The target was a UPF0029 domain-containing protein from Rhabditida.

Target sequence: MLENVGSPIIYTLVTMVKNFLEVKLVLERLLENPKIARATHNIYAYRIIQSKDGRITRLQNCFDDGETGASSKMLQLLEKMRADNVLVIVSRWYGGIHLGPDRFRHITNLTYDILSKLEA

Starting minibinder sequence: MKKKEEEVANISEELVDVFESAFKIALKKYKKSGGEDGDFSFKLGGYTVFVLFRNNTLAILPMPADKLAKKLQ

A model of the two together, with the target as the first chain:
């Protein structure tokens, strides 16, 4: 009935994370899923801010997984929104078709929209 | 020390399980709608899960329900 033809081509997960250990474990566990592991690209970006004893530690990074430039745009979005303690993971399935600039914009806009659910 | 790592691992496992289940629920609703844009939310485990459909893209945000058992945090 519903085959891959009718399925979304891009899946975006946004989740709250408190520290890098959570980022690592979420990514490791998620990639145990064969469908996600077989995605053409699994890109991610995260921002973590921790405060301990009055010290603020900031950790942020991104990973393109062969989708050049996509994760850095995602990280830029997180910075502009001041979205702290979040991990964004984008999984994409395409057989050799590369995203054009408009698709990066769509992913970024969607991420902005769902992150806006966190704001009051 | 090992207990804290196990606790974080258990939380991360629960979160990914919630994501995988929410993904199936969201995909089913997406297909029933004929792929129309939209958004919805539902409760699953200790989370309120927000889902957005936009332009053949699915976004999912599991938010811990304990932060706002009746409201978002």
């Amino acid at each position: 009935m519903l085959e891959n033809v009718g399925s979304p081509i891009i899946y975006t997960l946004v989740t709250m994370v408190k520290n890098f250990l959570e980022v690592k474990l979420v990514l490791e566990r998620l990639l145990e899923n064969p469908k996600i592991a077989r995605a053409t690209h699994n890109i991610y970006a995260y921002r973590i801010i921790q405060s301990k004893d009055g010290r603020i530690t900031r950790l942020q990074n991104c990973f393109d997984d062969g989708e050049t430039g996509a994760s850095s745009k995602m990280l830029q979005l997180l910075e502009k929104m001041r979205a702290d303690n979040v991990l964004v993971i984008v999984s994409r399935w395409y057989g050799g078709i590369h995203l054009g600039p408009d698709r990066f914009r769509h992913i970024t806009n969607l991420t902005y929209d769902i992150l806006s659910k966190l704001e009051a | 020390m090992k207990k804290k790592e196990e606790e974080v691992a258990n939380i991360s496992e629960e979160l990914v399980d919630v994501f995988e289940s929410a993904f199936k629920i969201a995909l089913k609703k997406y297909k029933k709608s004929g792929g129309e844009d939209g958004d919805f939310s539902f409760k699953l485990g200790g989370y309120t899960v927000f889902v957005l459909f936009r332009n053949n893209t699915l976004a999912i945000l599991p938010m811990p329900a304990d932060k706002l058992a009746k409201k978002l945090q």

All structures and outcomes described here were computed, and none was measured in an assay.

The first variant, S12V, was predicted to stabilize the complex with the target. In the binder's first helix, Ser12 had rested against target Leu25, whereas valine reached both Leu25 and Val26. Replacing a hydroxyl with a branched hydrocarbon probably suited this nonpolar face of a target helix. Binder Lys71 also gained contact with target Ala120. The variant became the parent sequence.

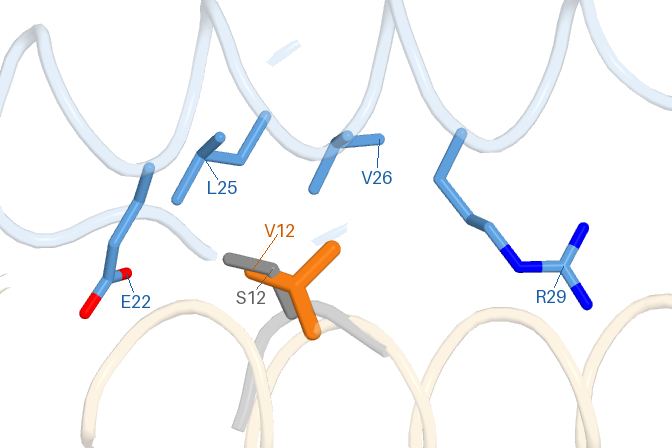
S12V, with the old side chain in gray, the new one in orange, and target Glu22, Leu25, Val26 and Arg29 in blue. In every panel, a dashed line is a polar contact in that particular model; the text follows the consensus of the predictions, so the two can differ.

With L27E and K67D, the binder was expected to bind more strongly. Leu27, further along the first helix, had lain against target Pro8. Glutamate instead packed against target Tyr11, hydrogen-bonded to it and formed a salt bridge with target Lys35. In the binder's second helix, Asp67 gave up the contact that lysine had made with target Met16, and Lys71 lost its contacts with target Lys117 and Ala120. The new polar interactions offered the likelier explanation, although neither mutation was tested alone. Both were carried forward.

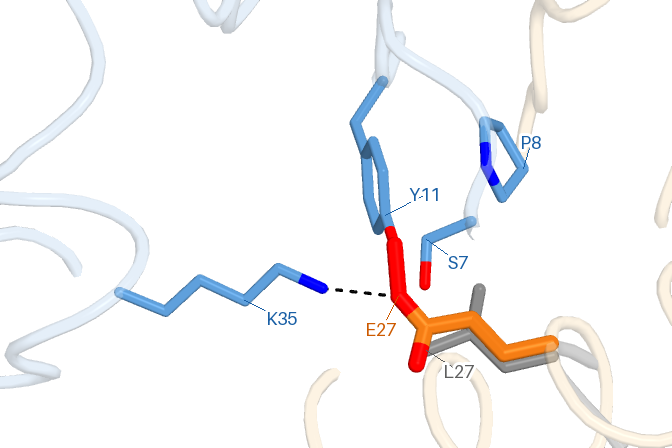
L27E beside target Ser7, Pro8, Tyr11 and Lys35.

The predicted outcome of V8I was no real change in binding. Near the start of the binder's first helix, Val8 had touched target Leu21 and Leu25, while the larger isoleucine touched only Leu21. The extra carbon apparently found no additional surface to cover, and the parent sequence was retained.

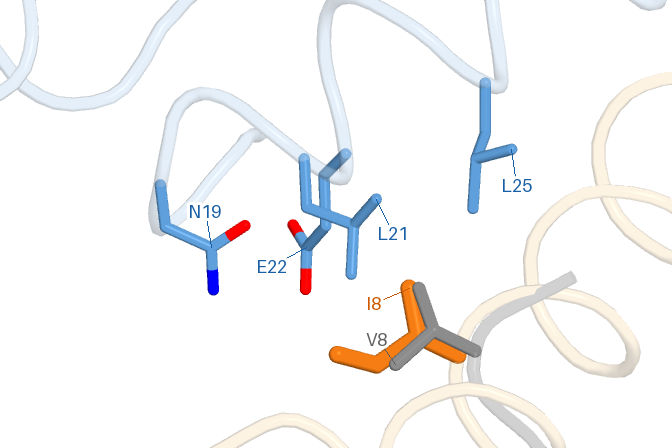
V8I beside target Asn19, Leu21, Glu22 and Leu25.

E13R with E27S made no appreciable difference to modelled engagement of the target. Both mutations removed salt bridges from the binder's first helix. Arg13 scarcely reached target Arg29, the former partner of Glu13, and Ser27 lost both the pairing with target Lys35 and the packing against target Tyr11. Serine did preserve the hydrogen bond to Tyr11, and binder Phe23 gained contact with Lys35. This suggested that the hydrogen bond mattered more than either charge pair. Neither mutation was kept.

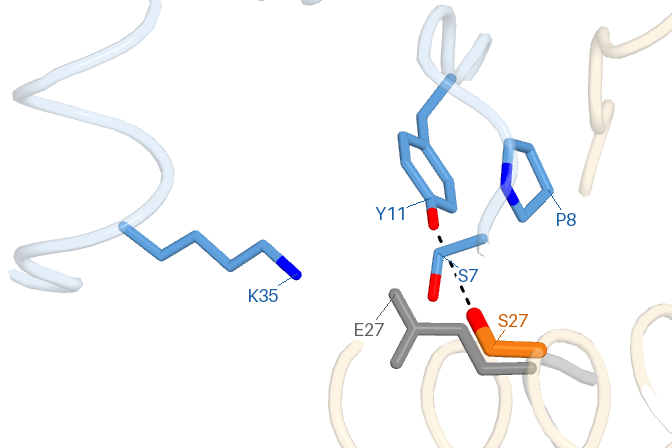
E27S beside target Ser7, Pro8, Tyr11 and Lys35.

Computed binding after Y30H and Q73N was about the same. Tyr30, late in the binder's first helix, had covered Val5, Ser7 and Pro8 in the target's N-terminal loop, which the smaller histidine ring only grazed. The binder's terminal residue, 73, made no lasting contact in either form. Binder Asn56 gained a backbone hydrogen bond to target Ile10, possibly offsetting the lost packing. The parent sequence stood.

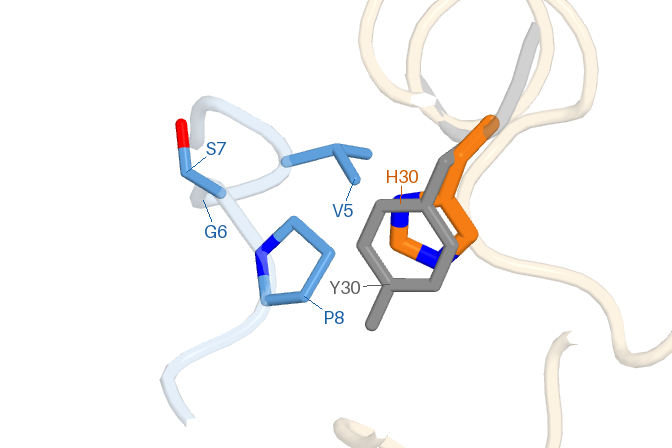
Y30H beside target Val5, Gly6, Ser7 and Pro8.

E27F with Q73M loosened the binder's predicted hold on the target. Phenylalanine lay against target Ser7 and Pro8, abandoning the interactions that Glu27 had made with target Tyr11 and Lys35, although binder Phe23 picked up contact with that lysine. Since residue 73 again had no stable partner, the loss probably arose at position 27, where a phenyl ring could not replace the hydrogen bond that glutamate and serine had both supplied. The variant was discarded.

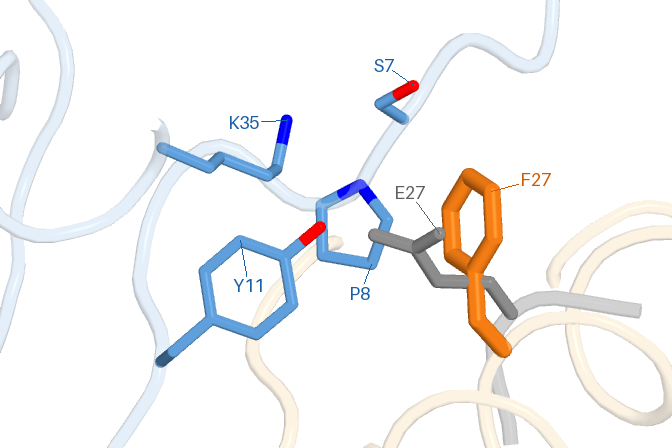
E27F beside target Ser7, Pro8, Tyr11 and Lys35.

E20D with F23N was predicted to leave the complex essentially unchanged in stability. Both positions lay in the middle of the binder's first helix. The shorter Asp20 kept the hydrogen bond to target Asn33 but lost the salt bridge to target Arg29, against which binder Glu13 also ceased to pack. Asn23 still touched target Tyr11 but, unlike phenylalanine, did not reach target Leu13. Neither the charge pair nor the aromatic ring seemed essential, and the parent sequence was retained.

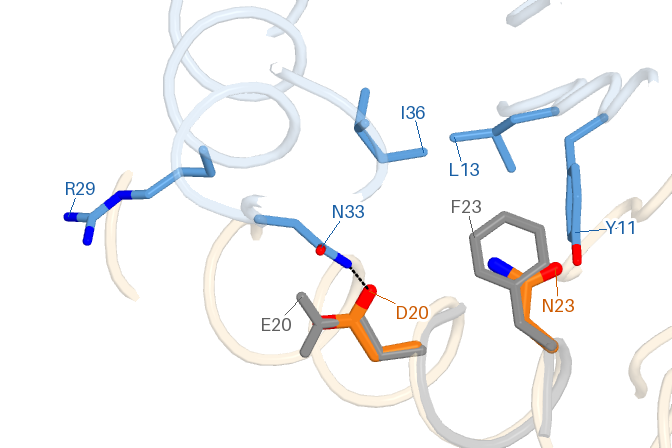
F23N and E20D beside target Tyr11, Leu13, Arg29, Asn33 and Ile36.

Carrying G34D and R54Y, the binder was expected to bind about as strongly as before. Gly34, in a binder loop, had only brushed target Val5, and aspartate found no steady partner. On the binder's second strand, Tyr54 packed against target His106 and Leu110 as arginine had, but a hydrogen bond involving the backbone was lost between this position and His106. Elsewhere, binder Asp39 formed a salt bridge with target Lys117, and binder Asn56 gained a backbone hydrogen bond to target Ile10. These exchanges may have balanced out, and neither mutation was adopted.

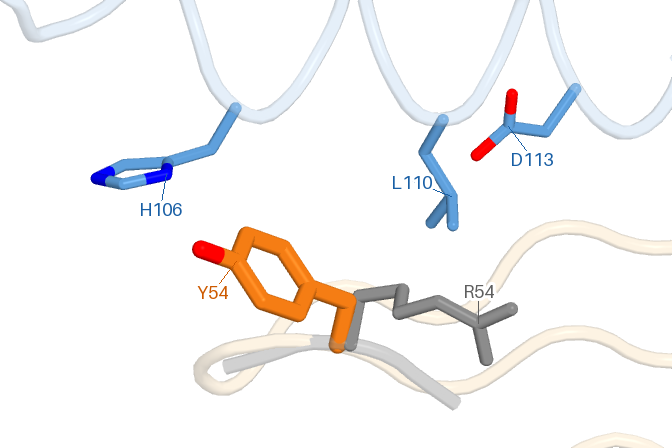
R54Y beside target His106, Leu110 and Asp113.

The computed outcome of F23M with T57K was a gain in binding. In the binder's first helix, the flexible Met23 stayed against target Tyr11 and exchanged contact with target Leu13 for Ile36. On the third strand, Thr57 had touched target Ile10 and Leu110 and hydrogen-bonded to target His106. Lysine kept Ile10, gave up Leu110 and the hydrogen bond, and packed against His106 and Ile107, presumably through its long hydrocarbon stem. Nearby, binder Arg54 gained a salt bridge with target Asp113, while binder Asn55 lost its packing against His106. A closer fit of flexible side chains was a plausible cause, but the credit could not be divided between the mutations. Both entered the parent sequence.

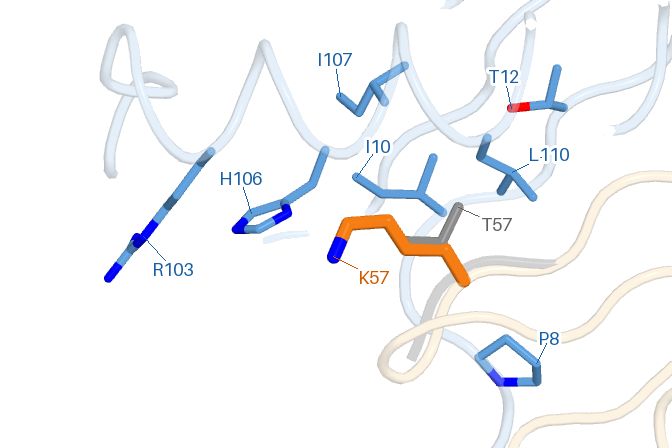
T57K beside target Pro8, Ile10, Thr12, Arg103, His106, Ile107 and Leu110.

For predicted engagement of the target, F19M with L58I amounted to no real change. Phe19, in the binder's first helix, had spanned target Leu13, Thr15 and Leu30, of which methionine retained only Leu13. On the third strand, Ile58 reproduced leucine's packing against target Pro8 and Tyr11 and its backbone hydrogen bonds to target Ile10 and Thr12, as befits a β-branched residue in a sheet. Small shifts along the binder helix, including new contact between its Val16 and target Val26, may have compensated for the missing ring. The mutations were not kept.

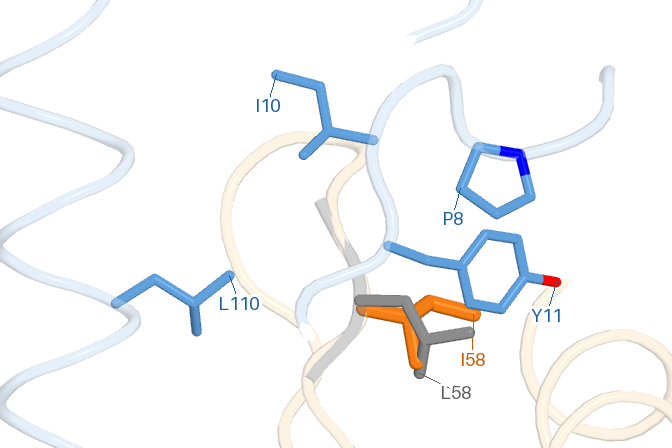
L58I beside target Pro8, Ile10, Tyr11 and Leu110.

Modelled binding after K4S and F19Q was also about the same. Position 4, at the start of the binder's first helix, had no persistent contact before or after. Gln19 replaced the packing of phenylalanine with hydrogen bonds to target Thr15 and the backbone of target Val14. The site evidently offered polar partners as well as nonpolar surface, which may explain why an amide could stand in for a ring. Among other shifts, binder Lys57 lost contact with target Ile107. The parent sequence stood.

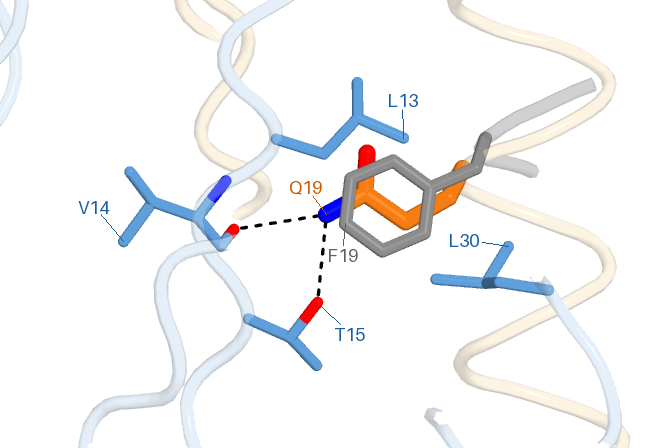
F19Q beside target Leu13, Val14, Thr15 and Leu30.

E5G with Y30E gave a looser computed hold on the target. The mutations removed contacts at opposite ends of the binder's first helix. Gly5 lost glutamate's packing against target Leu21, and Glu30 merely skimmed target Gly6 and Ser7, where tyrosine had covered the loop from Val5 to Pro8. Binder Lys57 again lost target Ile107. Because histidine had been tolerated at position 30 with little contact, reduced packing alone was an incomplete explanation. A charge in place of a ring, or the low helical propensity of glycine, could have contributed. The variant was set aside.

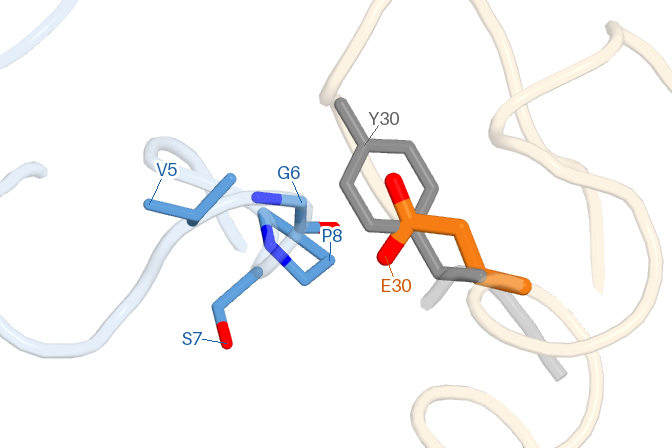
Y30E beside target Val5, Gly6, Ser7 and Pro8.

E5N with L52I was predicted to leave the stability of the complex much as it was. Binder Asn5 hardly reached target Leu21, which suggested that this peripheral contact was dispensable. On the second strand, Ile52 preserved leucine's packing against Leu110, Asp113 and Ile114 of the target's C-terminal helix and added Lys117, while binder Phe53 gained contact with target Pro8. Either aliphatic isomer appeared to suit the site, and the parent sequence was retained.

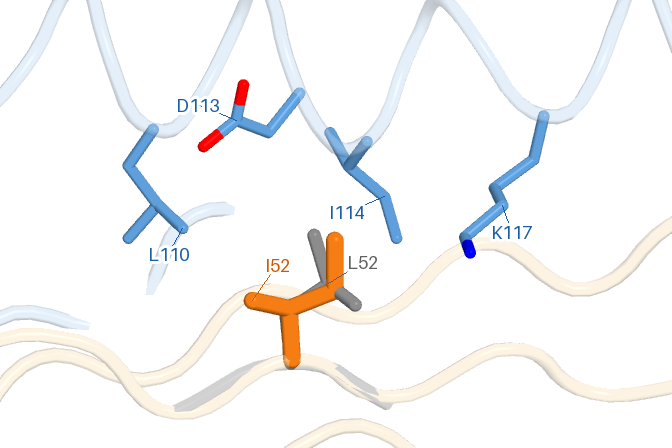
L52I beside target Leu110, Asp113, Ile114 and Lys117.

With E27L and G35L, the binder was expected to bind less strongly. In the parent sequence, Glu27 no longer formed a steady salt bridge but still packed against and hydrogen-bonded to target Tyr11. Leucine lost both interactions and lay against target Ser7 and Pro8, just as phenylalanine had. In the following binder loop, Leu35 only grazed target Gly6, much as glycine had grazed Val5, and binder Tyr30 lost contact with target Val5 and Ser7. Replacing a loop glycine may have had its own cost, but the result again pointed to a preference for a hydrogen-bonding group at position 27. Neither mutation was kept.

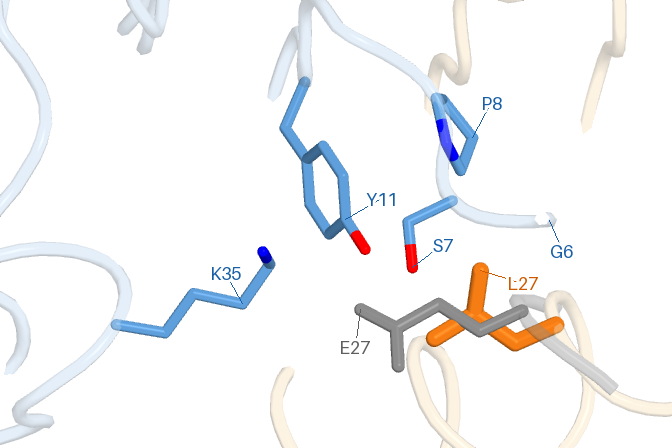
E27L beside target Gly6, Ser7, Pro8, Tyr11 and Lys35.

The predicted outcome of A9V with E20S was no meaningful change in binding. Like alanine, Val9 in the binder's first helix remained at the fringe of the interface, barely reaching target Leu25 and Arg29. Ser20 lost glutamate's packing against target Asn33 but kept the hydrogen bond, for which a small hydroxyl apparently sufficed. The parent sequence stood.

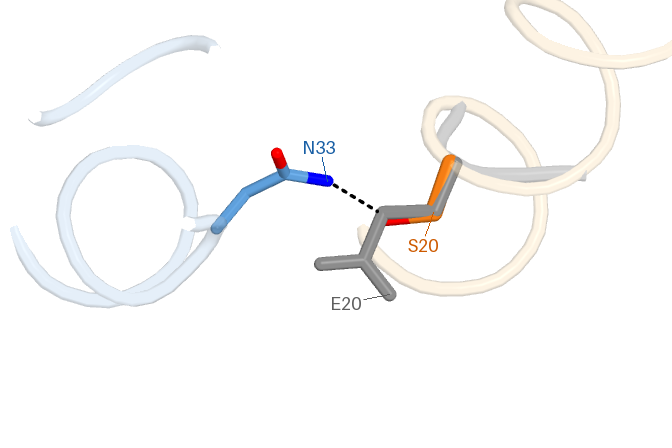
E20S beside target Asn33.

E20N with K57M left modelled engagement of the target about where it was. Binder Asn20 both packed against and hydrogen-bonded to target Asn33, as glutamate had. Binder Met57 retained lysine's contacts with target Ile10, His106 and Ile107 and added Leu110, while binder Asn55 regained contact with His106. That an uncharged chain served equally well suggested that position 57 relied on reach more than on positive charge. The variant was not adopted.

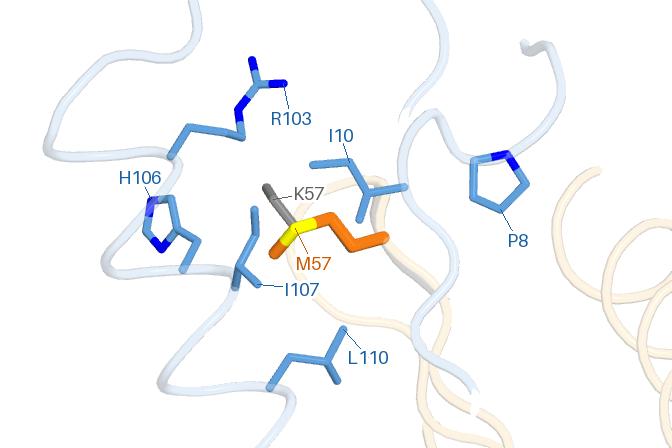
K57M beside target Pro8, Ile10, Arg103, His106, Ile107 and Leu110.

The best design therefore combined S12V, F23M, L27E, T57K and K67D. Its predicted binding was far better than that of the starting design, and its interface was modelled with confidence.

Final sequence: MKKKEEEVANIVEELVDVFESAMKIAEKKYKKSGGEDGDFSFKLGGYTVFVLFRNNKLAILPMPADDLAKKLQ

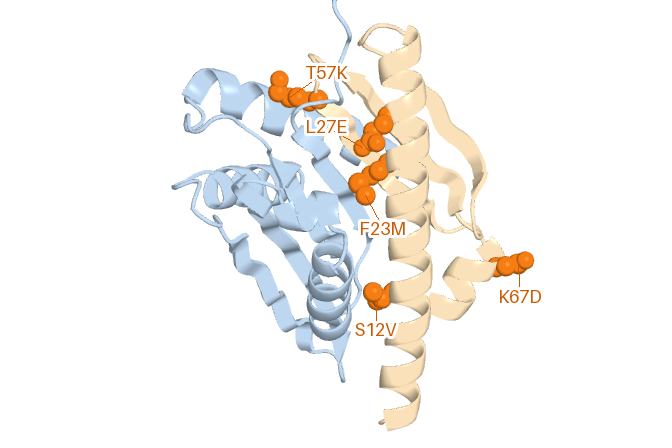
The final complex, with the target in pale blue, the binder in pale orange, and side chains that differ from the start as orange spheres.

Overall, the predictions favored a binder that paired its third strand with the target's strand and packed against the helices on either side. Binder Asn56, Leu58 and Ile60 supplied backbone hydrogen bonds to target Ile9, Ile10, Thr12 and Val14, while binder Phe50, Leu52, Ala59, Leu61 and Met63 presented nonpolar side chains to the target's C-terminal helix. The importance of this core was inferred from the models, since no variant dismantled it. Along the binder's first helix, Val8, Val12, Val16 and Phe19 covered a largely nonpolar surface that included target Leu21, Leu25, Val26 and Leu30.

The clearest predicted preferences were for valine over serine at binder position 12 and for a side chain at 27, such as glutamate or serine, able to hydrogen-bond to target Tyr11. Methionine at 23 was favored jointly with lysine at 57, where methionine also served. Position 20 accepted several polar residues that bonded to target Asn33, position 19 tolerated methionine or glutamine, and salt bridges to target Arg29 and Lys35 appeared dispensable. The predictions argued against leucine or phenylalanine at 27 and against combining glycine at 5 with glutamate at 30, making a ring at 30 the safer choice beside the target's N-terminal loop.